Researcher: The target is a helix-turn-helix protein from Dysgonomonas.

Target sequence: MFRIKEIIKEKNLKVSDIADNMGIAQPSLSNLINGKTKPSLDMLERIAEALNVPIKELFANDGITGFIKIKEDIREINSIQDIEKLLEEIKGK

Starting minibinder: SLEDELREAFDELAVLDPEELRERPEIRRRALEAVEAAAARAERDPAAVRGPRIRGFIEGLFVLFEDLGIEFEAEARLRRILNQ

Predicted starting complex, target first:
């Protein structure tokens, strides 16, 4: 599963504009976004460029979940981004 | 214009999951209104809905309706007009 729909929502983009910029039909992009068709690596690169994100952002994170105890705090972790954020907090202290 | 209405409906639906759509009945209503308008226009003036761009939005909405579980009674009729 790819994070295409999530990124479009996060960036407040329009699917119609993305399809126009890529030069593909509106239903073709809709099928890619909803997982009805599998994009090739070349298509993923084109999608990443159109969304202005590194291609790695298109991949779903593996489900990282758990609790980490740091000092007196217990922090819930639900993604790799949570780990990165926590590391930044620790380094800034 | 009809194309603008269809484009807006397409863009509103294209980023939703079925659960999100259930929380946004106004989006479902606007999408149905847009395709109903397209069907009515197609009955009077088929050429108005056969341009590649407006057709692309209509066909995109058909895909999204299937994915989101939206029933459109005139779909078969509109499809026939688009393919003539």

Modeller: All structures and binding outcomes here come from computed models of the complex, not from measurements.

Researcher: What do the binder mutations L16F, F57W and D67S do together?

Modeller: They are predicted to impair binding, so the starting design remains the current lead. F16 and W57 keep their predecessors' contacts, but S67, in helix 5, trades a salt bridge with target K36 for a hydrogen bond to target N34. Binder V63 gains contact with target S30, while binder F10 leaves target S16 and Q26. The lost charge pair may matter, though no mutation can be singled out.

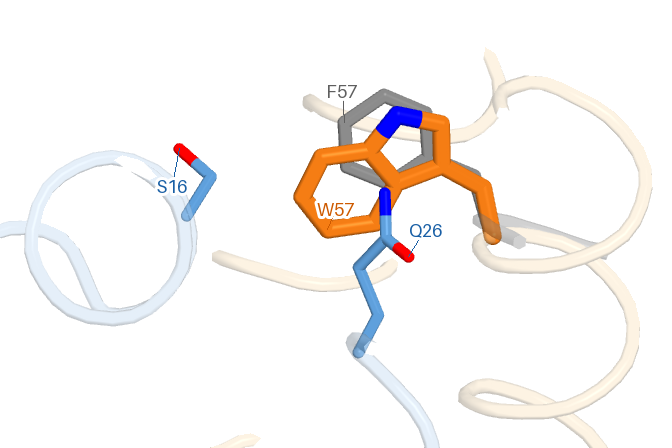
F57W beside target S16 and Q26, with the old side chain gray, the new one orange and target residues blue. Each close-up shows one of several predicted models, with close polar atoms joined by dashes; the text counts only contacts that most of the models share.

Researcher: What about A14S alone?

Modeller: Predicted binding is essentially unchanged, and the mutation is not kept. At this helix 1 position, serine rests against target V15 just as alanine does, and its hydroxyl finds no partner.

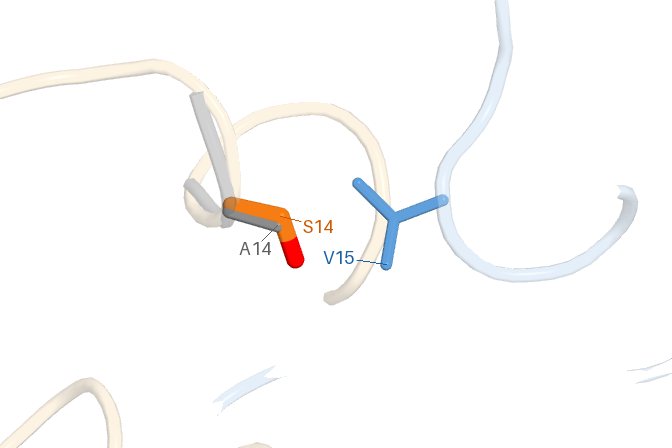
A14S beside target V15.

Researcher: And F10A, a turn earlier in that helix?

Modeller: It is predicted to diminish binding. The phenylalanine ring lies across target V15, S16, Q26 and S30, whereas alanine only grazes Q26. Removing that packing with nothing in its place probably accounts for the loss.

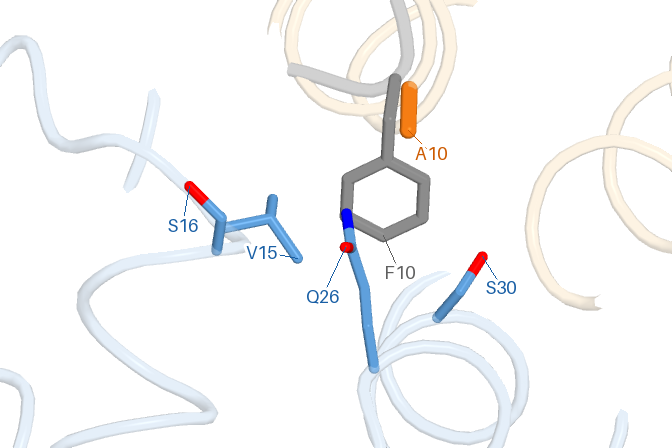
F10A with target V15, S16, Q26 and S30.

Researcher: How does R7F fare?

Modeller: This candidate is predicted to destabilize the complex severely. Binder R7, also in helix 1, leans against target S16. With phenylalanine there is no reliable placement of the binder, so new contacts cannot be read. An aromatic ring may be a poor match for this polar patch near target D17 and D20.

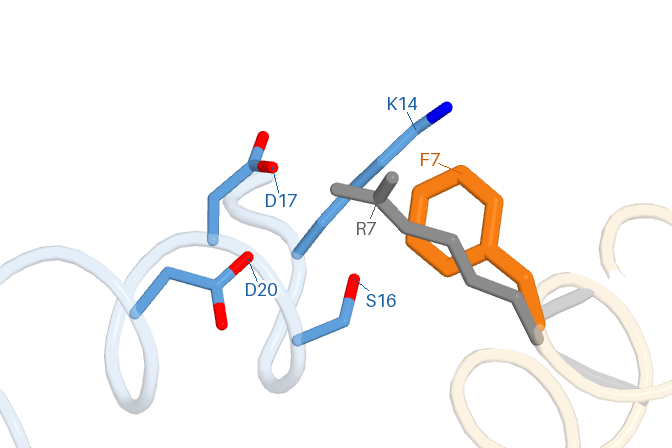
R7F with target K14, S16, D17 and D20.

Researcher: What happens with R7K, F10D and A14S combined?

Modeller: They are predicted to boost binding greatly, and this candidate becomes the current lead. K7 still touches target S16 and adds a backbone hydrogen bond with Q26. D10 replaces the ring's broad packing with hydrogen bonds to target Q26 and S30, and S14 shifts from target V15 to a backbone hydrogen bond with N34.

Elsewhere, binder D11 gains a hydrogen bond to target Q26, and binder F57 and V63 reach target P27 and K36, respectively. The binder's loop gives up backbone bonds to target K5 and K9, and its R53 loses a salt bridge to target D20. The new polar network around Q26 seems to outweigh those losses, but the gain belongs to the mutations as a set.

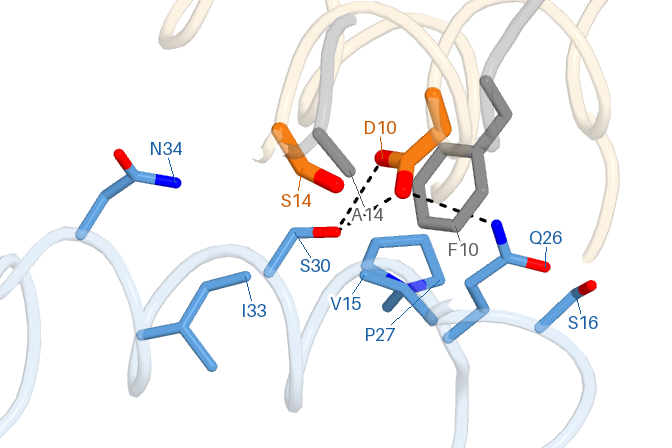
F10D and A14S with target residues including Q26, S30 and N34.

Researcher: From that lead, what do D10V, D11Y and S14N do?

Modeller: The combination is predicted to impair binding badly. In the lead, D11 hydrogen-bonds to the backbone of target V15 and S16, and also to S16 and Q26 themselves. The candidate has no dependable bound structure. Removing the carboxylates at binder positions 10 and 11 plausibly dismantles the network, though N14 could contribute.

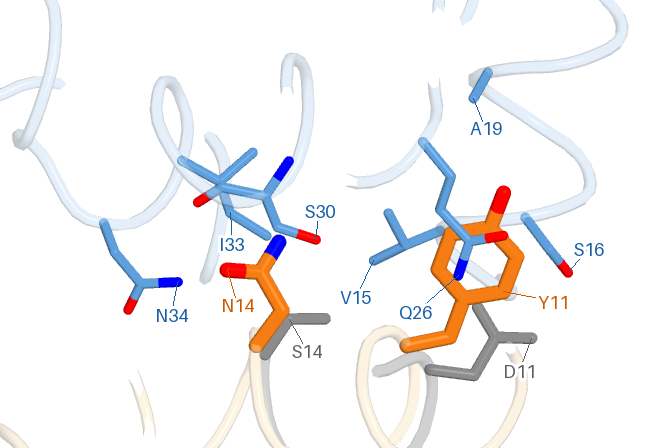
D11Y and S14N overlaid on the lead's pose, near target V15, S16, Q26 and N34.

Researcher: And D10N by itself?

Modeller: It is predicted to diminish binding sharply. Asparagine keeps the hydrogen bond to target Q26 but not to S30, and binder K7 and D11 lose their bonds to Q26. Some starting contacts return, including binder R53 with target D20. The shape is nearly the same, so aspartate's charge, or its ability to accept hydrogen bonds at both oxygens, appears important.

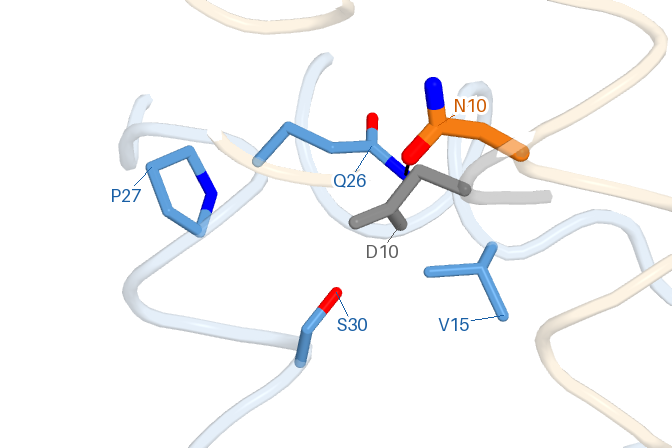
D10N with target V15, Q26, P27 and S30.

Researcher: What does S14M do?

Modeller: Methionine is predicted to destabilize the complex. It nestles against target V15, S30 and I33, and the backbone hydrogen bond switches from target N34 to K5. Meanwhile, binder K7 loses its bond to target Q26, and binder D67 its salt bridge to target K36. The larger side chain may gain local packing by nudging the rest of the interface out of line.

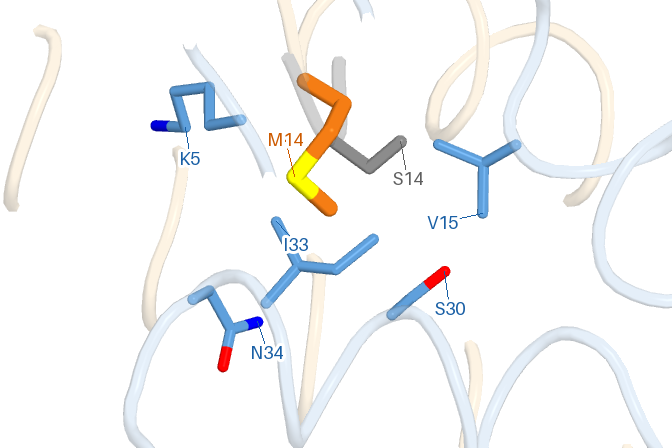
S14M with target K5, V15, S30, I33 and N34.

Researcher: How about D11Y, S14I and V15D?

Modeller: Together they are predicted to impair binding severely, and the binder's position becomes uncertain. In the lead, D11 grips the target backbone, S14 bonds with target N34, and the binder's loop residue V15 touches target K9. Tyrosine cannot mimic a compact carboxylate, which makes D11Y a suspect, but its effect is not isolated.

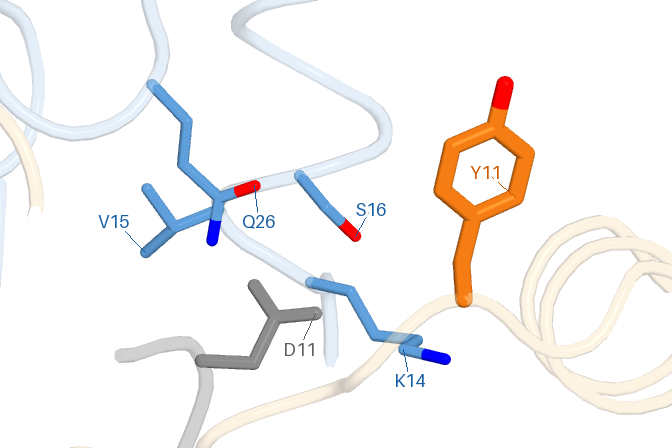
D11Y overlaid on the lead's pose, with target K14, V15, S16 and Q26.

Researcher: What is the effect of D67E?

Modeller: It is predicted to diminish binding. The longer glutamate preserves the salt bridge to target K36 and adds packing against it, while binder L16 regains a backbone bond to target K5. These contacts do not explain the decline.

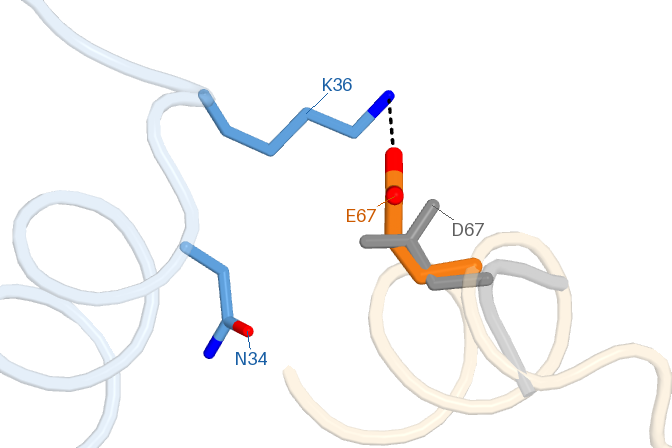
D67E with target N34 and K36.

Researcher: And G56K, in helix 5?

Modeller: That mutation is predicted to destabilize the complex. Glycine hardly reaches target P27, whereas lysine lies against both A25 and P27, and binder V15 recovers a backbone bond to target K9. Again contacts are added, leaving the cause unclear.

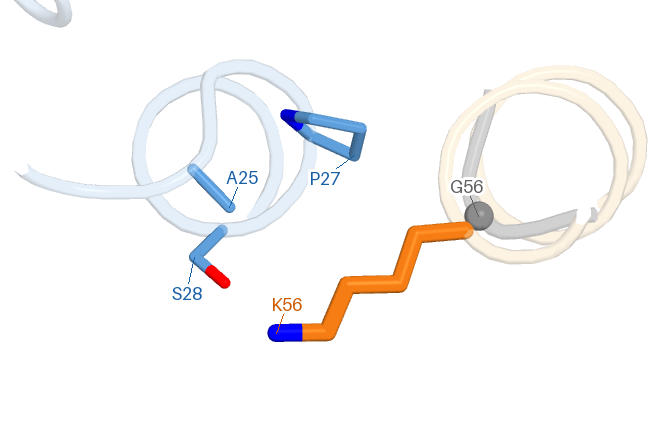
G56K with target A25, P27 and S28.

Researcher: What about L64R, further along that helix?

Modeller: It is predicted to improve binding, and joins K7, D10 and S14 in the current lead. Leucine only brushes target N34, while arginine settles against it and hydrogen-bonds to target N31. Binder S14 also gains a hydrogen bond to target S30. A long side chain tipped with hydrogen-bond donors seems well suited to these asparagines.

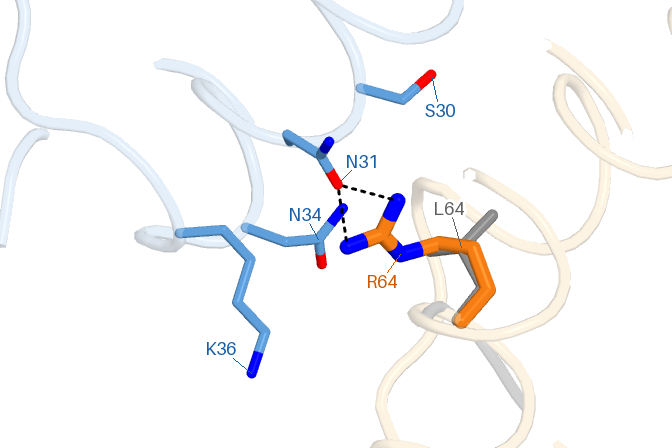
L64R with target S30, N31, N34 and K36.

Researcher: How does D10T do in this background?

Modeller: Threonine is predicted to impair binding greatly. The hydrogen bonds from position 10 to target Q26 and S30 vanish, leaving a marginal touch on Q26. Binder K7 and D11 also lose their bonds to Q26, and K7 swaps its salt bridge from target D20 to D17. Binder S14 picks up a bond to Q26, apparently without compensating. As with D10N, the pattern suggests that aspartate helps organize its neighbours.

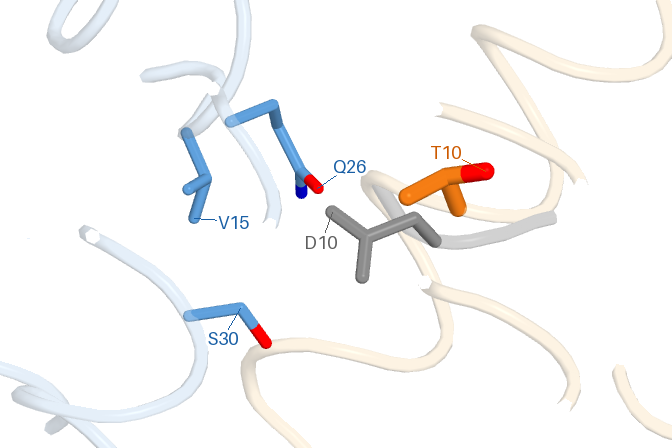
D10T with target V15, Q26 and S30.

Researcher: What follows from K7R, E8R and R64Y?

Modeller: They are predicted to destabilize the complex markedly. R7 stays against target S16 but lacks lysine's links to target D20 and Q26. Reversing the charge at binder position 8, in helix 1, removes a salt bridge to target K14. Y64 bonds to target S30 instead of N31, and binder S14 loses its own bond to S30. Any of these changes could contribute.

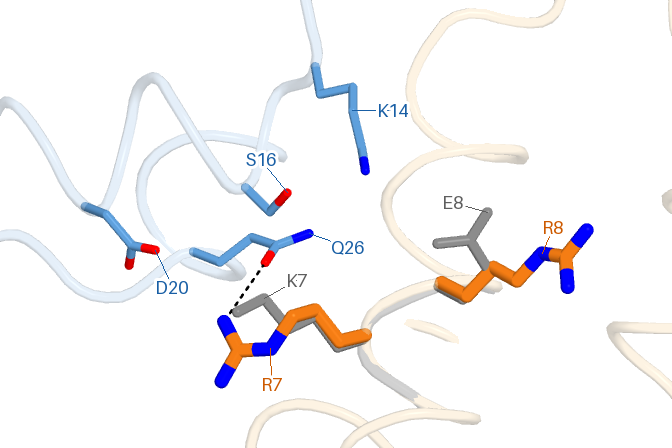
K7R and E8R with target K14, S16, D20 and Q26.

Researcher: And E8R with S14A and L16F?

Modeller: This candidate is predicted to diminish binding. R8 again forfeits the salt bridge to target K14 and finds no lasting partner. A14 keeps the backbone bond with target N34 but has no hydroxyl for S30. In the loop, F16 skims target K5 much as leucine does. The lost polar contacts are the likeliest causes, in unknown proportions.

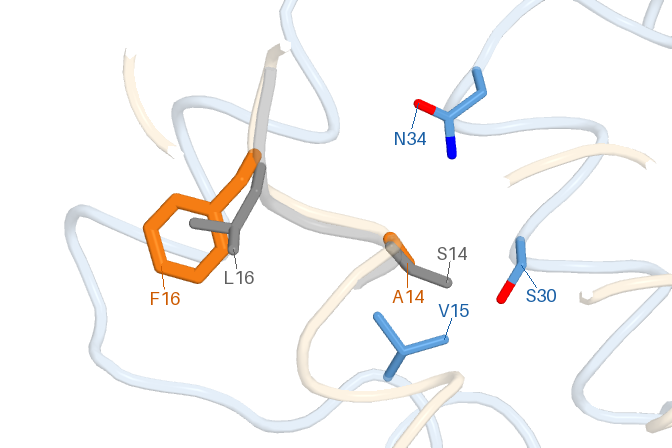
S14A and L16F with target V15, S30 and N34.

Researcher: What does K7P do?

Modeller: Proline is predicted to impair binding severely, with no trustworthy bound arrangement. It removes the lysine that engages target S16, D20 and Q26. Lacking a backbone amide hydrogen, it may also distort helix 1 just ahead of D10 and D11.

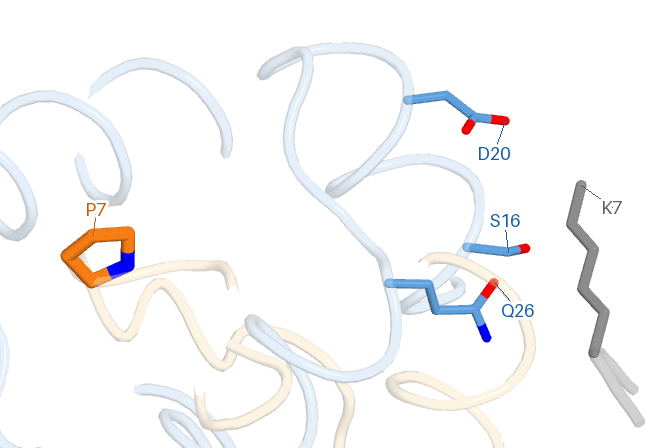
K7P overlaid on the lead's pose, with target S16, D20 and Q26.

Researcher: How do D11N, E20R and F57Q fare?

Modeller: They are predicted to destabilize the complex greatly, and the model is too uncertain to assign new contacts. Chemically, N11 neutralizes the group that holds the target backbone. R20, in helix 2, puts a positive charge where glutamate pairs with target K9, and Q57 removes the ring lying on target Q26 and P27. Their separate costs are unknown.

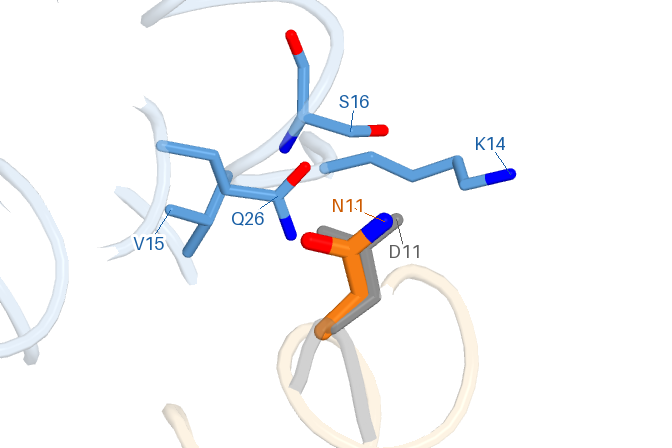
D11N overlaid on the lead's pose, with target K14, V15, S16 and Q26.

Researcher: And E8K, D11L and F57N?

Modeller: This set is predicted to diminish binding drastically, also without a credible docking. K8 could repel target K14, which E8 attracts. Leucine cannot make D11's side-chain hydrogen bonds, and asparagine offers target Q26 and P27 less surface than F57. Every candidate that replaces D11 fares very poorly, but each carries other mutations too.

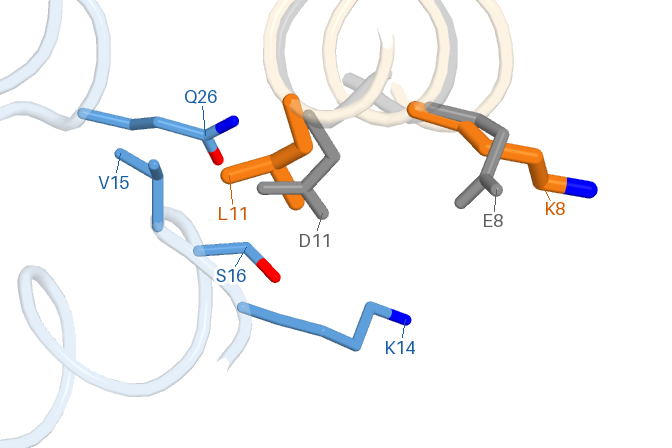
D11L and E8K overlaid on the lead's pose, with target K14, V15, S16 and Q26.

Researcher: Which design comes out best overall?

Modeller: The one carrying R7K, F10D, A14S and L64R, which together are predicted to improve binding greatly over the start.

Final sequence: SLEDELKEADDELSVLDPEELRERPEIRRRALEAVEAAAARAERDPAAVRGPRIRGFIEGLFVRFEDLGIEFEAEARLRRILNQ

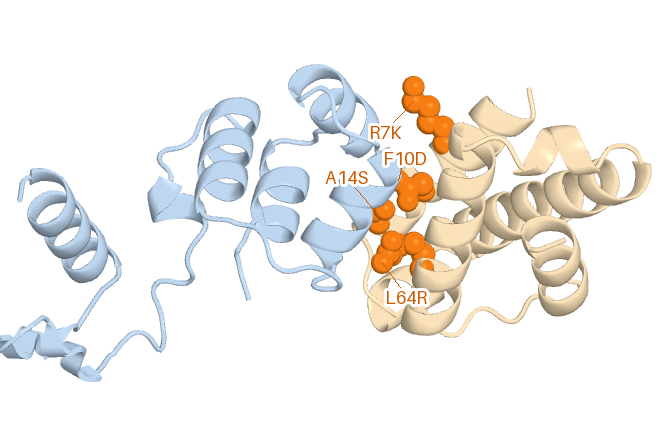
The whole final complex, with the target pale blue, the binder pale orange and side chains that differ from the start as orange spheres.

Researcher: What does this target want from a binder?

Modeller: The predictions favor a polar face on helix 1, centred on target Q26 and S30. Aspartate at binder position 10 has the clearest support, since neither asparagine nor threonine substitutes for it. D11 appears to anchor the backbone of target V15 and S16, although it is never changed alone. Around them, the favored design has lysine at 7 for target D20 and Q26, and a small serine at 14 for target S30 and N34. That serine brings no gain alone in the starting design.

On helix 5, the predictions favor arginine at 64 for target N31 and N34, with F57 covering target Q26 and P27, and V63 against target K36. The binder's acidic E8, E20 and D67 pair with target K14, K9 and K36, respectively.

The models argue against phenylalanine or proline at binder position 7, methionine at 14 and, less directly, reversing those acidic charges. Extra contact alone is no guide: lysine at 56 and glutamate at 67 both touch more of the target, yet each is predicted to impair binding.